Reading a nanobody interface on an ArsR-family regulator

The surface this nanobody covers is mostly helical. It is a greasy stretch rich in leucine, tryptophan and tyrosine, with arginines and a lysine set around it. It belongs to a transcriptional regulator of the ArsR family from Hyphomicrobiales, perhaps one domain of it; proteins of this family typically bind DNA. Everything below is computed, not measured: a structure prediction model supplies the poses, and its judgement of the interface decides each outcome.

Target sequence: MADPTRRTIFEKLAAGSMNASALREGMEISQPAMSQHLGVLRVAGLVREERRGRFVNYEVDPEGLALIAQWLAKYRAYWPARMEALKLLLKDMDQ
Starting nanobody: QVQLQESGGGLVQAGGSLRLSCAASGNIRAILAMGWYRQAPGKEREFVASILILDIIDYADSVKGRFTISRDNAKNTVYLQMNSLKPEDTAVYYCAVIALERGRGNEPHLYWGQGTQVTVSS

In silico complex, binder last:
């Protein structure tokens, strides 16, 4: 039931911006499923669209990362010590 | 406003299984995190499991290998599959959600369910 697909999408985008077709390479998901995942990430502010002419690329939104860090810090008493996994993910994106 | 509804609790013998559900509804723009906590009589509420928007999953050491968290994004629902239940798992289980509401900017809020009783008899 749980699927790390959005984590994989986010990690790919952290390595570089790309369009939805490139994101799907090596993943066993349909185009509608990819669009849905990107939509979830975009409305949450974690990714954004970058338009270059008529092409649409996706990239990690740095302000969205700040939002995640803020709410983890704010609710740390209820989400204690579980920040390690997220910190590792955020550290990799700084590369 | 966001509402949480837990279900799936009950009485089960040791070694048994239960599946908890928590559906989030209301003015939801995005769910950043969903999780489960539990509180036994006379004890503080403790973390059980969580799943973040980026599919980062964590478990308390006491439930690793026995409990599995998952979610259904289309239904804004989080699940906790509890296997190999022990009497010490007896508690009220609470759903917790961190979400952004539509029209409220980027201010995340923490919501709690009312809780569902899980009782494991020996």
């Amino acid at each position: 039931m749980a699927d790390p697909t959005r984590r994989t999408i986010f990690e790919k985008l952290a390595a570089g911006s790309m369009n939805a077709s490139a994101l799907r390479e090596g993943m066993e998901i349909s185009q509608p499923a990819m669009s849905q995942h990107l939509g979830v990430l975009r409305v949450a502010g974690l990714v954004r669209e970058e338009r270059r002419g008529r092409f649409v690329n996706y990239e990690v939104d740095p302000e969205g990362l700040a939002l995640i860090a803020q709410w983890l810090a704010k609710y740390r008493a209820y989400w204690p010590a579980r920040m390690e996994a997220l910190k590792l993910l955020l550290k990799d994106m700084d590369q | 406003q966001v509402q949480l509804q837990e279900s799936g609790g009950g009485l089960v013998q040791a070694g048994g299984s239960l599946r908890l559900s928590c559906a989030a509804s209301g003015n939801i723009r995005a769910i950043l995190a969903m999780g489960w906590y539990r509180q036994a009589p006379g004890k503080e509420r403790e973390f059980v499991a969580s799943i973040l928007i980026l599919d980062i999953i964590d478990y308390a050491d006491s439930v690793k290998g026995r409990f599995t968290i998952s979610r259904d994004n289309a239904k804004n629902t989080v699940y906790l599959q509890m296997n190999s239940l022990k009497p010490e798992d007896t508690a009220v289980y609470y759903c917790a959600v961190i979400a952004l509401e539509r029209g409220r900017g980027n201010e995340p809020h923490l919501y709690w369910g009312q809780g569902t009783q899980v009782t494991v008899s020996s």

Residues are numbered sequentially along each chain, not by an antibody scheme. On the target, keep in mind Phe10, Leu46, Leu67, Trp71 and Trp79 as greasy ground, and Arg6, Arg7, Lys74 and Arg82 as positive charges. Each mutant is compared with the current lead, which at first is the starting nanobody.

1. Problem: Three mutations arrive together: Ile57Gln and Ile98Pro, in CDR2 and CDR3, and Leu110Phe, also in CDR3. Ile57 packs on target Ala2, Ile98 on Trp71, Tyr75 and Trp79, and Leu110 on Tyr75 and Tyr78, with a backbone hydrogen bond to Tyr75. What happens?
Solution: The mutant is expected to be a much weaker binder, so the lead stays. The model gives no trustworthy placement for the new residues. Proline is smaller than isoleucine, which may leave the tryptophans less well covered.

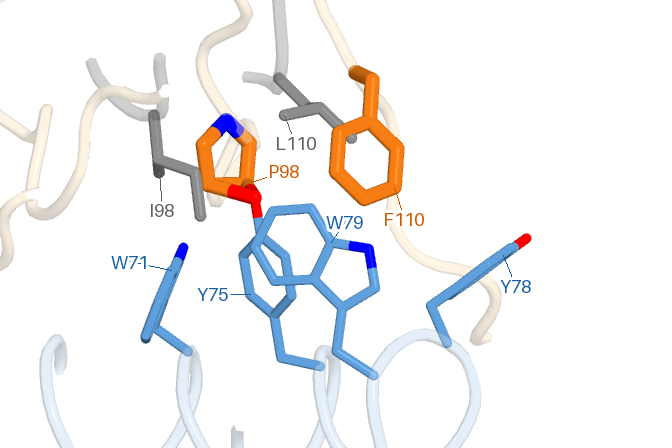
Ile98Pro and Leu110Phe near target Trp71, Tyr75, Tyr78 and Trp79, with old side chains gray, new ones orange and target residues blue. Only one of the repeated predictions is pictured each time, with dashes for its possible hydrogen bonds; a bond that most other predictions lack is treated as absent in the text.

2. Problem: Now take Leu32Lys in CDR1 with Asn106Gly and Pro108Glu in CDR3. Leu32 packs on Trp71, Asn106 makes only slight contact with Leu67, and Pro108 packs on Trp71 while its backbone bonds to Lys74 and Tyr75. Does the surface accept them?
Solution: The modelled interface deteriorates badly, and the lead is unchanged. The new contacts can't be read with confidence. One plausible cause is Lys32, a charged side chain where a greasy one met Trp71.

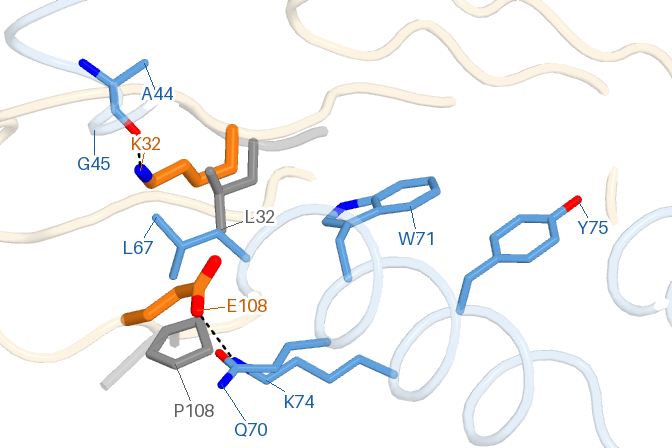
Leu32Lys and Pro108Glu, with target Leu67, Trp71, Lys74 and Tyr75 among the residues drawn.

3. Problem: Can two positions take large aromatics? The mutations are Ile56Trp in CDR2, where isoleucine packs on Ala85 and Leu86, and Leu100Tyr in CDR3, where leucine packs on Leu67.
Solution: This mutant ranks lower than the current lead, which is kept. Its pose is too uncertain to show what the aromatics touch. Both are bulkier than the residues they replace, so crowding is a reasonable guess.

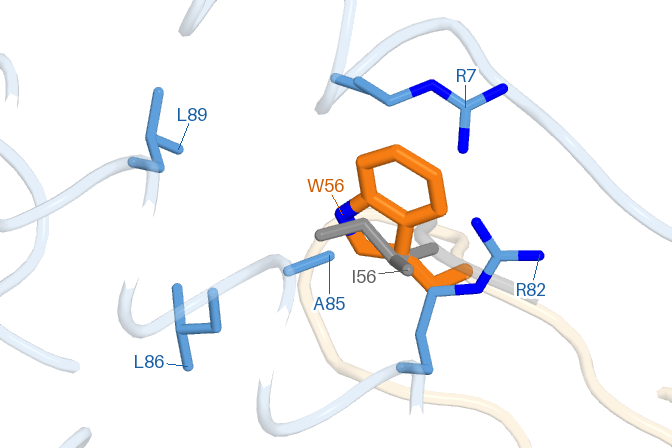
Ile56Trp near target Arg7, Arg82, Ala85, Leu86 and Leu89.

4. Problem: Consider Ala30Tyr in CDR1 and Asp58Thr in CDR2. The small Ala30 packs on Ala44, and Asp58 packs on Arg82. What follows from a larger residue at one site and a neutral one at the other?
Solution: The pair is predicted to be very harmful, and neither mutation is kept. No dependable contacts emerge. Threonine lacks the negative charge that suits a neighbour like Arg82, which may be part of the answer.

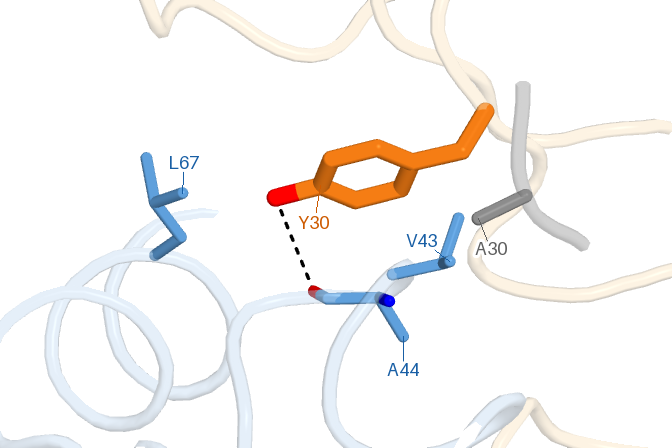
Ala30Tyr near target Val43, Ala44 and Leu67.

5. Problem: Next come Leu54Thr and Ile56Arg in CDR2, with Ile98Met in CDR3. Leu54 packs on Phe10 and Leu46, Ile56 on Ala85 and Leu86, and Ile98 on Trp71, Tyr75 and Trp79. How does the mutant fare?
Solution: It scores far below the lead, which again stands. The model doesn't settle on a reliable arrangement. Thr54 is smaller and more polar than leucine, probably a poor match for Phe10 and Leu46.

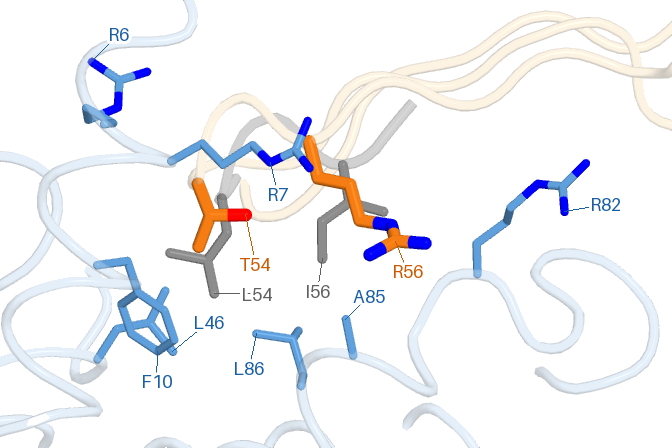
Leu54Thr and Ile56Arg, with target Phe10, Leu46, Arg82 and Leu86 among the residues drawn.

6. Problem: How much does the shape of a greasy side chain matter? Leu110Ile, in CDR3, is paired with Ile56Pro in CDR2. Leu110 packs on Tyr75 and Tyr78 and has its backbone bond to Tyr75; Ile56 packs on Ala85 and Leu86.
Solution: The mutant is expected to be a weaker binder, and the lead holds. Its contacts are not resolved well enough to explain the drop or to say which mutation causes it.

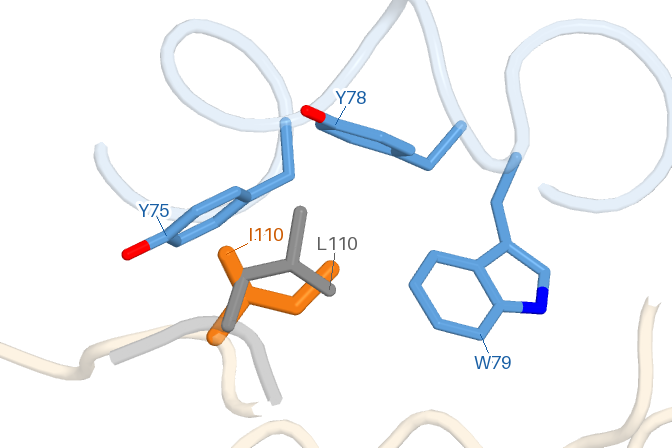
Leu110Ile near target Tyr75, Tyr78 and Trp79.

7. Problem: Three CDR2 mutations come at once: Leu52Asp, Leu54Phe and Asp55Glu. Leu52 packs on Trp71, and Leu54 on Phe10 and Leu46. Asp55 packs on Asp3 and Pro4, and its side chain bonds to the backbone of Thr5 and Arg6. What does the model make of them?
Solution: The modelled interface improves, and all three become part of the current lead. Phe54 now packs on Arg7, Phe10, Leu46, Ile68, Leu86 and Leu89, and Glu55 forms a salt bridge with Arg6. Asp52 still packs on Trp71. The larger aromatic at 54 likely covers more greasy surface, though the three are not tested separately.

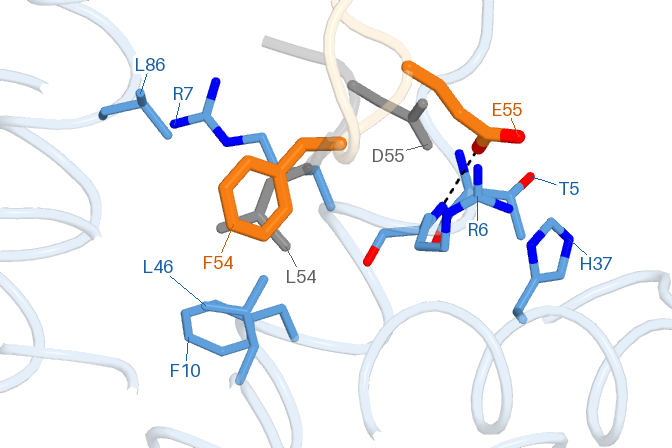
Leu54Phe and Asp55Glu, with target Arg6, Arg7, Phe10, Leu46 and Leu86 among the residues drawn.

8. Problem: What if two of those positions go back? The mutations are Phe54Leu and Glu55Asp, plus Leu100Val in CDR3. Phe54 has the broad contacts just described, Glu55 pairs with Arg6, and Leu100 packs on Ala44 and Leu67.
Solution: The mutant ranks far lower, so Phe54, Glu55 and Leu100 remain. Leu54 keeps Arg7 and Phe10 but loses Leu46, Ile68, Leu86 and Leu89. Asp55 still pairs with Arg6, and Val100 touches only Leu67. The smaller side chain at 54 presumably gives up greasy contact.

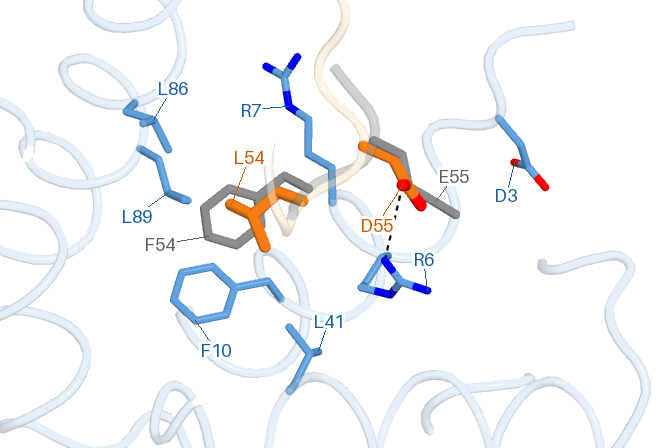
Phe54Leu and Glu55Asp, with target Arg6, Arg7, Phe10, Leu86 and Leu89 among the residues drawn.

9. Problem: Arg29Met in CDR1 meets Leu100Tyr in CDR3. The side chain of Arg29 bonds to the backbone of Val43 and Ala44, while Leu100 packs on Ala44 and Leu67. Can methionine and tyrosine stand in?
Solution: They are predicted to be strongly harmful together, and the lead is retained. The pose is unclear, but methionine has no charged, polar group to replace arginine's hydrogen bonds, a likely part of the loss.

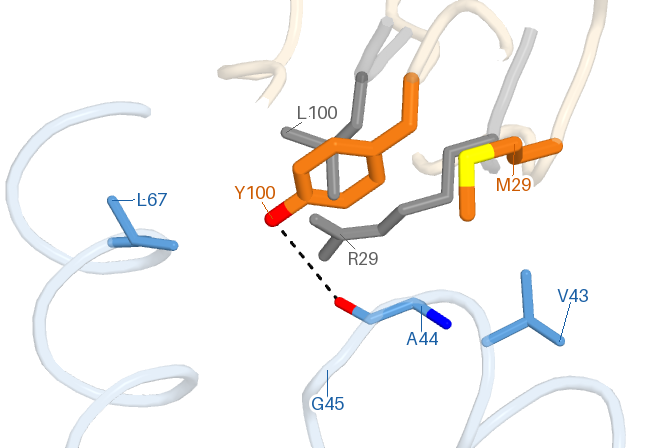
Arg29Met and Leu100Tyr near target Val43, Ala44, Gly45 and Leu67.

10. Problem: Here are Ile51Glu and Ile56Gln in CDR2 and Ala99Val in CDR3. Ile51 and Ala99 have no steady contact with the target, and Ile56 packs on Arg7. Do such quiet positions matter?
Solution: This mutant scores above the lead and replaces it, carrying Glu51, Gln56 and Val99 forward. Gln56 hydrogen-bonds to Arg7, a fitting role for a polar side chain. Residues 51 and 99 still have no steady contact, so their share is unknown.

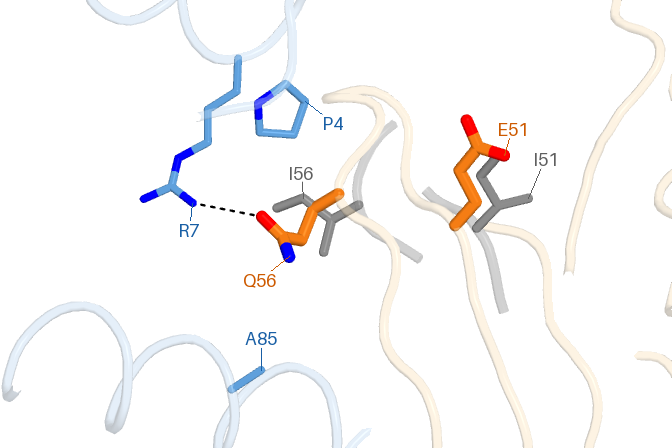
Ile51Glu and Ile56Gln near target Pro4, Arg7 and Ala85.

11. Problem: Leu32Val in CDR1 is joined by Ile53Asn and Asp58Glu in CDR2. Leu32 packs on Leu67 and Trp71. Ile53 packs on Val40, Leu46 and Trp71, and its backbone bonds to Arg6. Asp58 packs on Arg82. Which way does this go?
Solution: The modelled interface deteriorates sharply, and none of the three is adopted. The new contacts remain doubtful. Asn53 puts a polar side chain among greasy neighbours, which may well be costly.

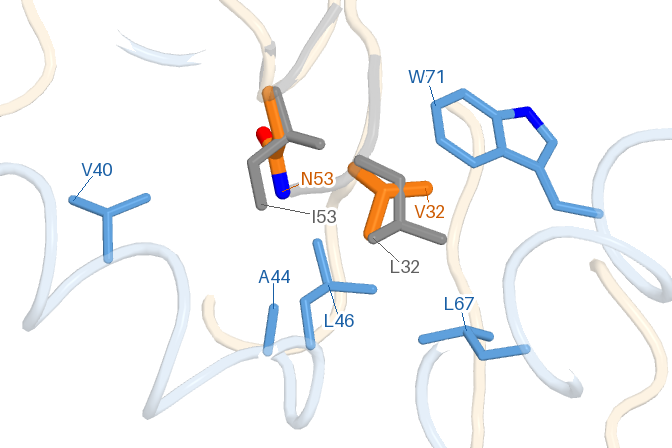
Leu32Val and Ile53Asn, laid onto the earlier design's pose, with target Val40, Leu46, Leu67 and Trp71 among the residues drawn.

12. Problem: Ala33Glu in CDR1 is combined with His109Ile in CDR3. Ala33 packs on Trp71 and Trp79; His109 has only marginal contact with Tyr75. What can a longer, charged side chain do at 33?
Solution: The mutant is expected to be a stronger binder, and both mutations enter the current lead. Glu33 keeps both tryptophans, hydrogen-bonds to Trp79 and forms a salt bridge with Arg82. That pairing of opposite charges is the likeliest reason, since Ile109 touches Tyr75 as lightly as His109 did.

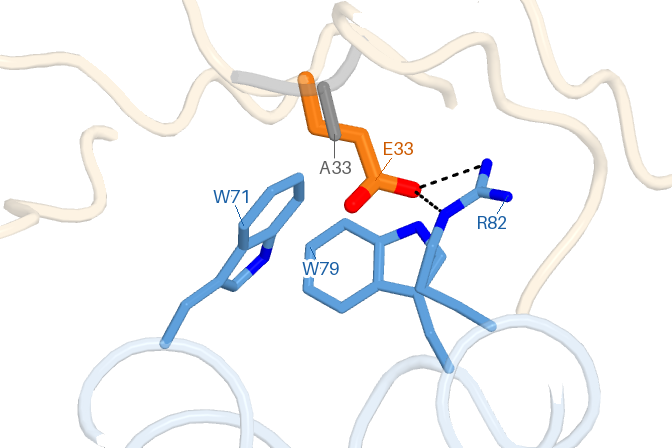
Ala33Glu near target Trp71, Trp79 and Arg82.

13. Problem: Suppose three positions return to their starting residues: Glu33Ala, Asp52Leu and Gln56Ile. In the current lead Glu33 and Asp52 both form salt bridges with Arg82, and Gln56 packs on Pro4 and Arg82, with a backbone bond to Arg82. What is the effect?
Solution: The mutant ranks far below the lead, so all three stay as they were. No firm pose is available. Two negative charges beside Arg82 disappear, which offers a sensible explanation.

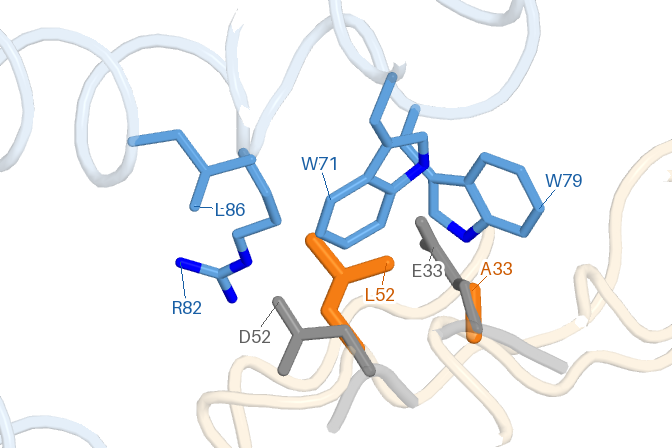
Glu33Ala and Asp52Leu near target Trp71, Trp79, Arg82 and Leu86.

14. Problem: Ala30Asn, Gln56Lys and Asn106Tyr change one residue in each CDR. Ala30 packs on Ala44, Gln56 on Pro4 and Arg82, and Asn106 on Leu67. Would extra reach help?
Solution: It is predicted to be very harmful, and the lead is kept. Asn30 gains a hydrogen bond to the backbone of Val40, and Tyr106 adds packing on Ala44 and Gly45, yet Glu33 loses its salt bridge with Arg82. Lys56 has only faint contacts, and its positive charge near Arg82 and Arg7 is probably unwelcome.

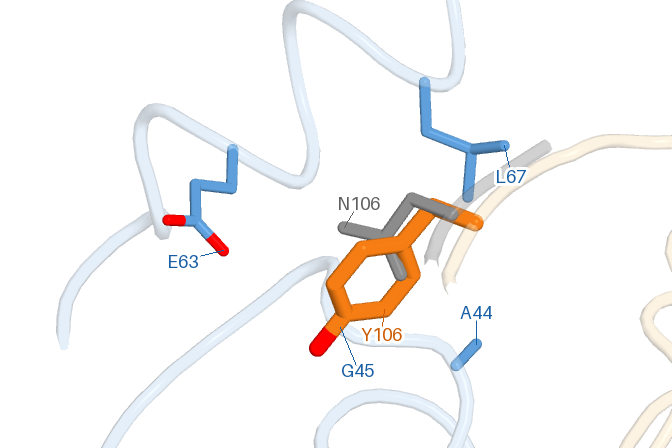
Asn106Tyr near target Ala44, Gly45, Glu63 and Leu67.

15. Problem: Asp52Leu and Gln56Gly in CDR2 are tried with Leu110Met in CDR3. Asp52 has its salt bridge with Arg82, Gln56 its packing and backbone bond there, and Leu110 its place against Tyr75 and Tyr78. Can they be spared?
Solution: The mutant is expected to be a far weaker binder, and nothing changes in the lead. Its contacts are uncertain, but leucine at 52 cannot pair with Arg82, which may account for some of the loss.

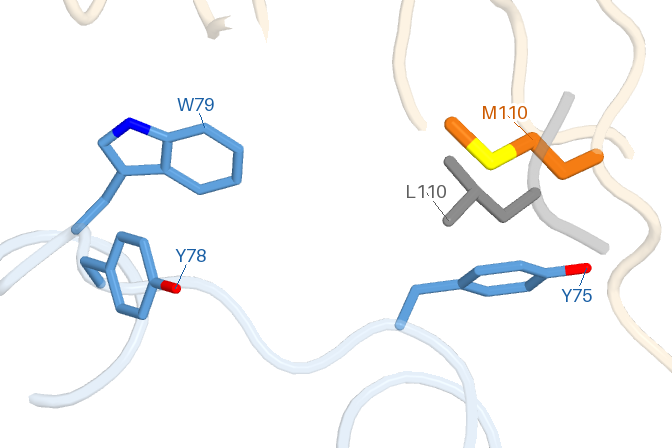
Leu110Met near target Tyr75, Tyr78 and Trp79.

16. Problem: Leu32Phe in CDR1 is set beside Glu107Tyr and Ile109Trp in CDR3. Leu32 packs on Leu67 and Trp71, Glu107 forms a salt bridge with Lys74, and Ile109 only grazes Tyr75. Are three aromatics an improvement?
Solution: The mutant scores below the lead, which is retained. Phe32 adds contact with Leu46, Tyr107 packs on Gln70, and Trp109 finds no steady contact. Without its negative charge, residue 107 no longer pairs with Lys74, a probable cost.

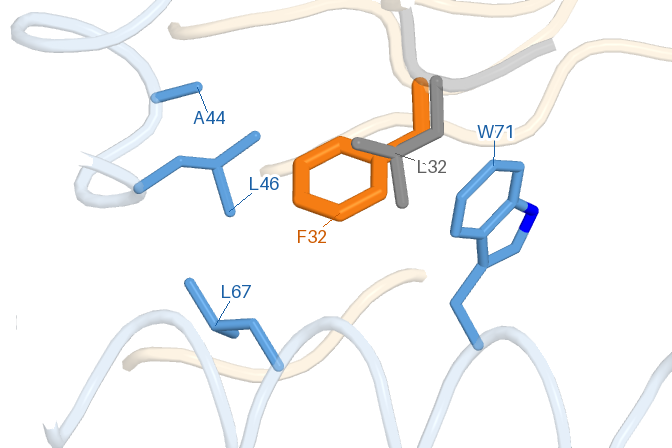
Leu32Phe near target Ala44, Leu46, Leu67 and Trp71.

17. Problem: Glu33Thr, in CDR1, comes with Pro108Phe and Leu110Val in CDR3. Glu33 pairs with Arg82. Pro108 packs on Leu67, Gln70, Trp71 and Tyr75, with backbone bonds to Lys74 and Tyr75. Leu110 packs on Tyr75 and Tyr78 and has a backbone bond to Tyr75. What is the result?
Solution: The modelled interface becomes much worse, so the lead survives. Thr33 touches only Trp79, Phe108 packs widely but loses the backbone bonds, and Val110 keeps only packing on Tyr75. Neutral threonine cannot pair with Arg82, a likely contributor.

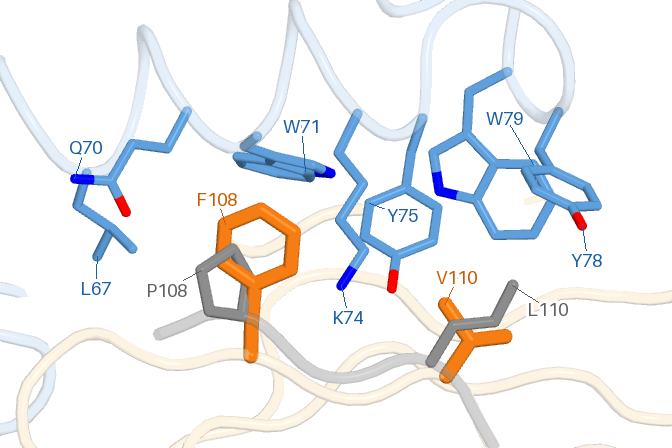
Pro108Phe and Leu110Val, with target Trp71, Lys74, Tyr75 and Tyr78 among the residues drawn.

18. Problem: Finally, Glu51Gly and Asp52Gln in CDR2 accompany Leu110Phe in CDR3. Glu51 lies only loosely against Arg82, Asp52 forms a salt bridge with it, and Leu110 sits on Tyr75 and Tyr78. Does the interface tolerate this?
Solution: The mutant ranks far lower and is set aside. Gln52 still packs on Trp71 but, being neutral, has no salt bridge with Arg82, which plausibly hurts. Phe110 keeps its backbone bond to Tyr75 and trades Tyr78 for Trp79.

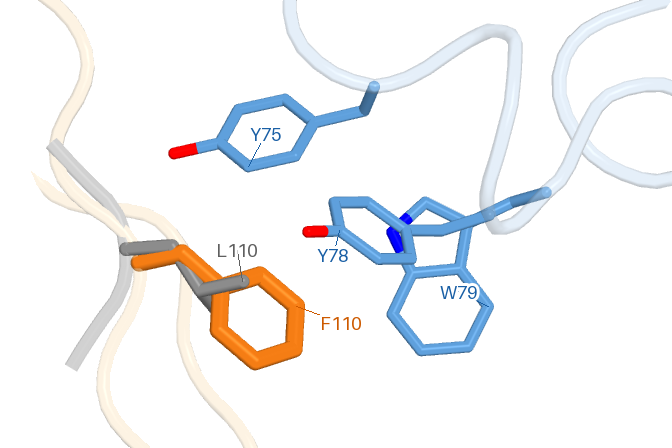
Leu110Phe near target Tyr75, Tyr78 and Trp79.

The lead after the twelfth mutant is therefore the best design overall, predicted to be far better than the start. It carries Ala33Glu, Ile51Glu, Leu52Asp, Leu54Phe, Asp55Glu, Ile56Gln, Ala99Val and His109Ile.

Final nanobody: QVQLQESGGGLVQAGGSLRLSCAASGNIRAILEMGWYRQAPGKEREFVASEDIFEQIDYADSVKGRFTISRDNAKNTVYLQMNSLKPEDTAVYYCAVIVLERGRGNEPILYWGQGTQVTVSS

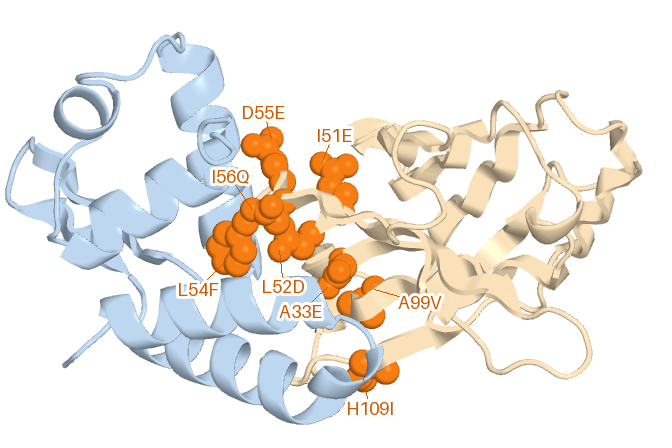
The whole final complex, with the target pale blue, the nanobody pale orange and the side chains that differ from the start shown as orange spheres.

So what does this target want from a binder? The predictions favor negative charge facing Arg82: glutamate at 33 and aspartate at 52, with aspartate at 58 best left alone. Glutamate at 55 suits Arg6, and glutamate at 107 suits Lys74. Position 54 favors a large aromatic, phenylalanine, over leucine or threonine, against Phe10 and Leu46. Position 56 favors glutamine; every other residue tried there sits in a losing mutant.

Around these, the predictions favor keeping greasy residues at 32, 53, 98, 100 and 110, and proline at 108. At 110 phenylalanine, isoleucine, methionine and valine all appear in losing mutants, so being greasy is not enough. Arg29 is worth keeping for its bonds to the target's backbone, and Ala30 for its small size beside Ala44.

What should be avoided is removing negative charge near Arg82, adding positive charge at 56, or placing polar side chains at 53 or 54. Extra contacts alone are no guide, as Asn30 and Tyr106 show. Every mutant here combines mutations, so these lessons describe residues that travel with better or worse predictions, not proven individual effects. That doubt is greatest for 51, 99 and 109, whose contacts are slight or absent.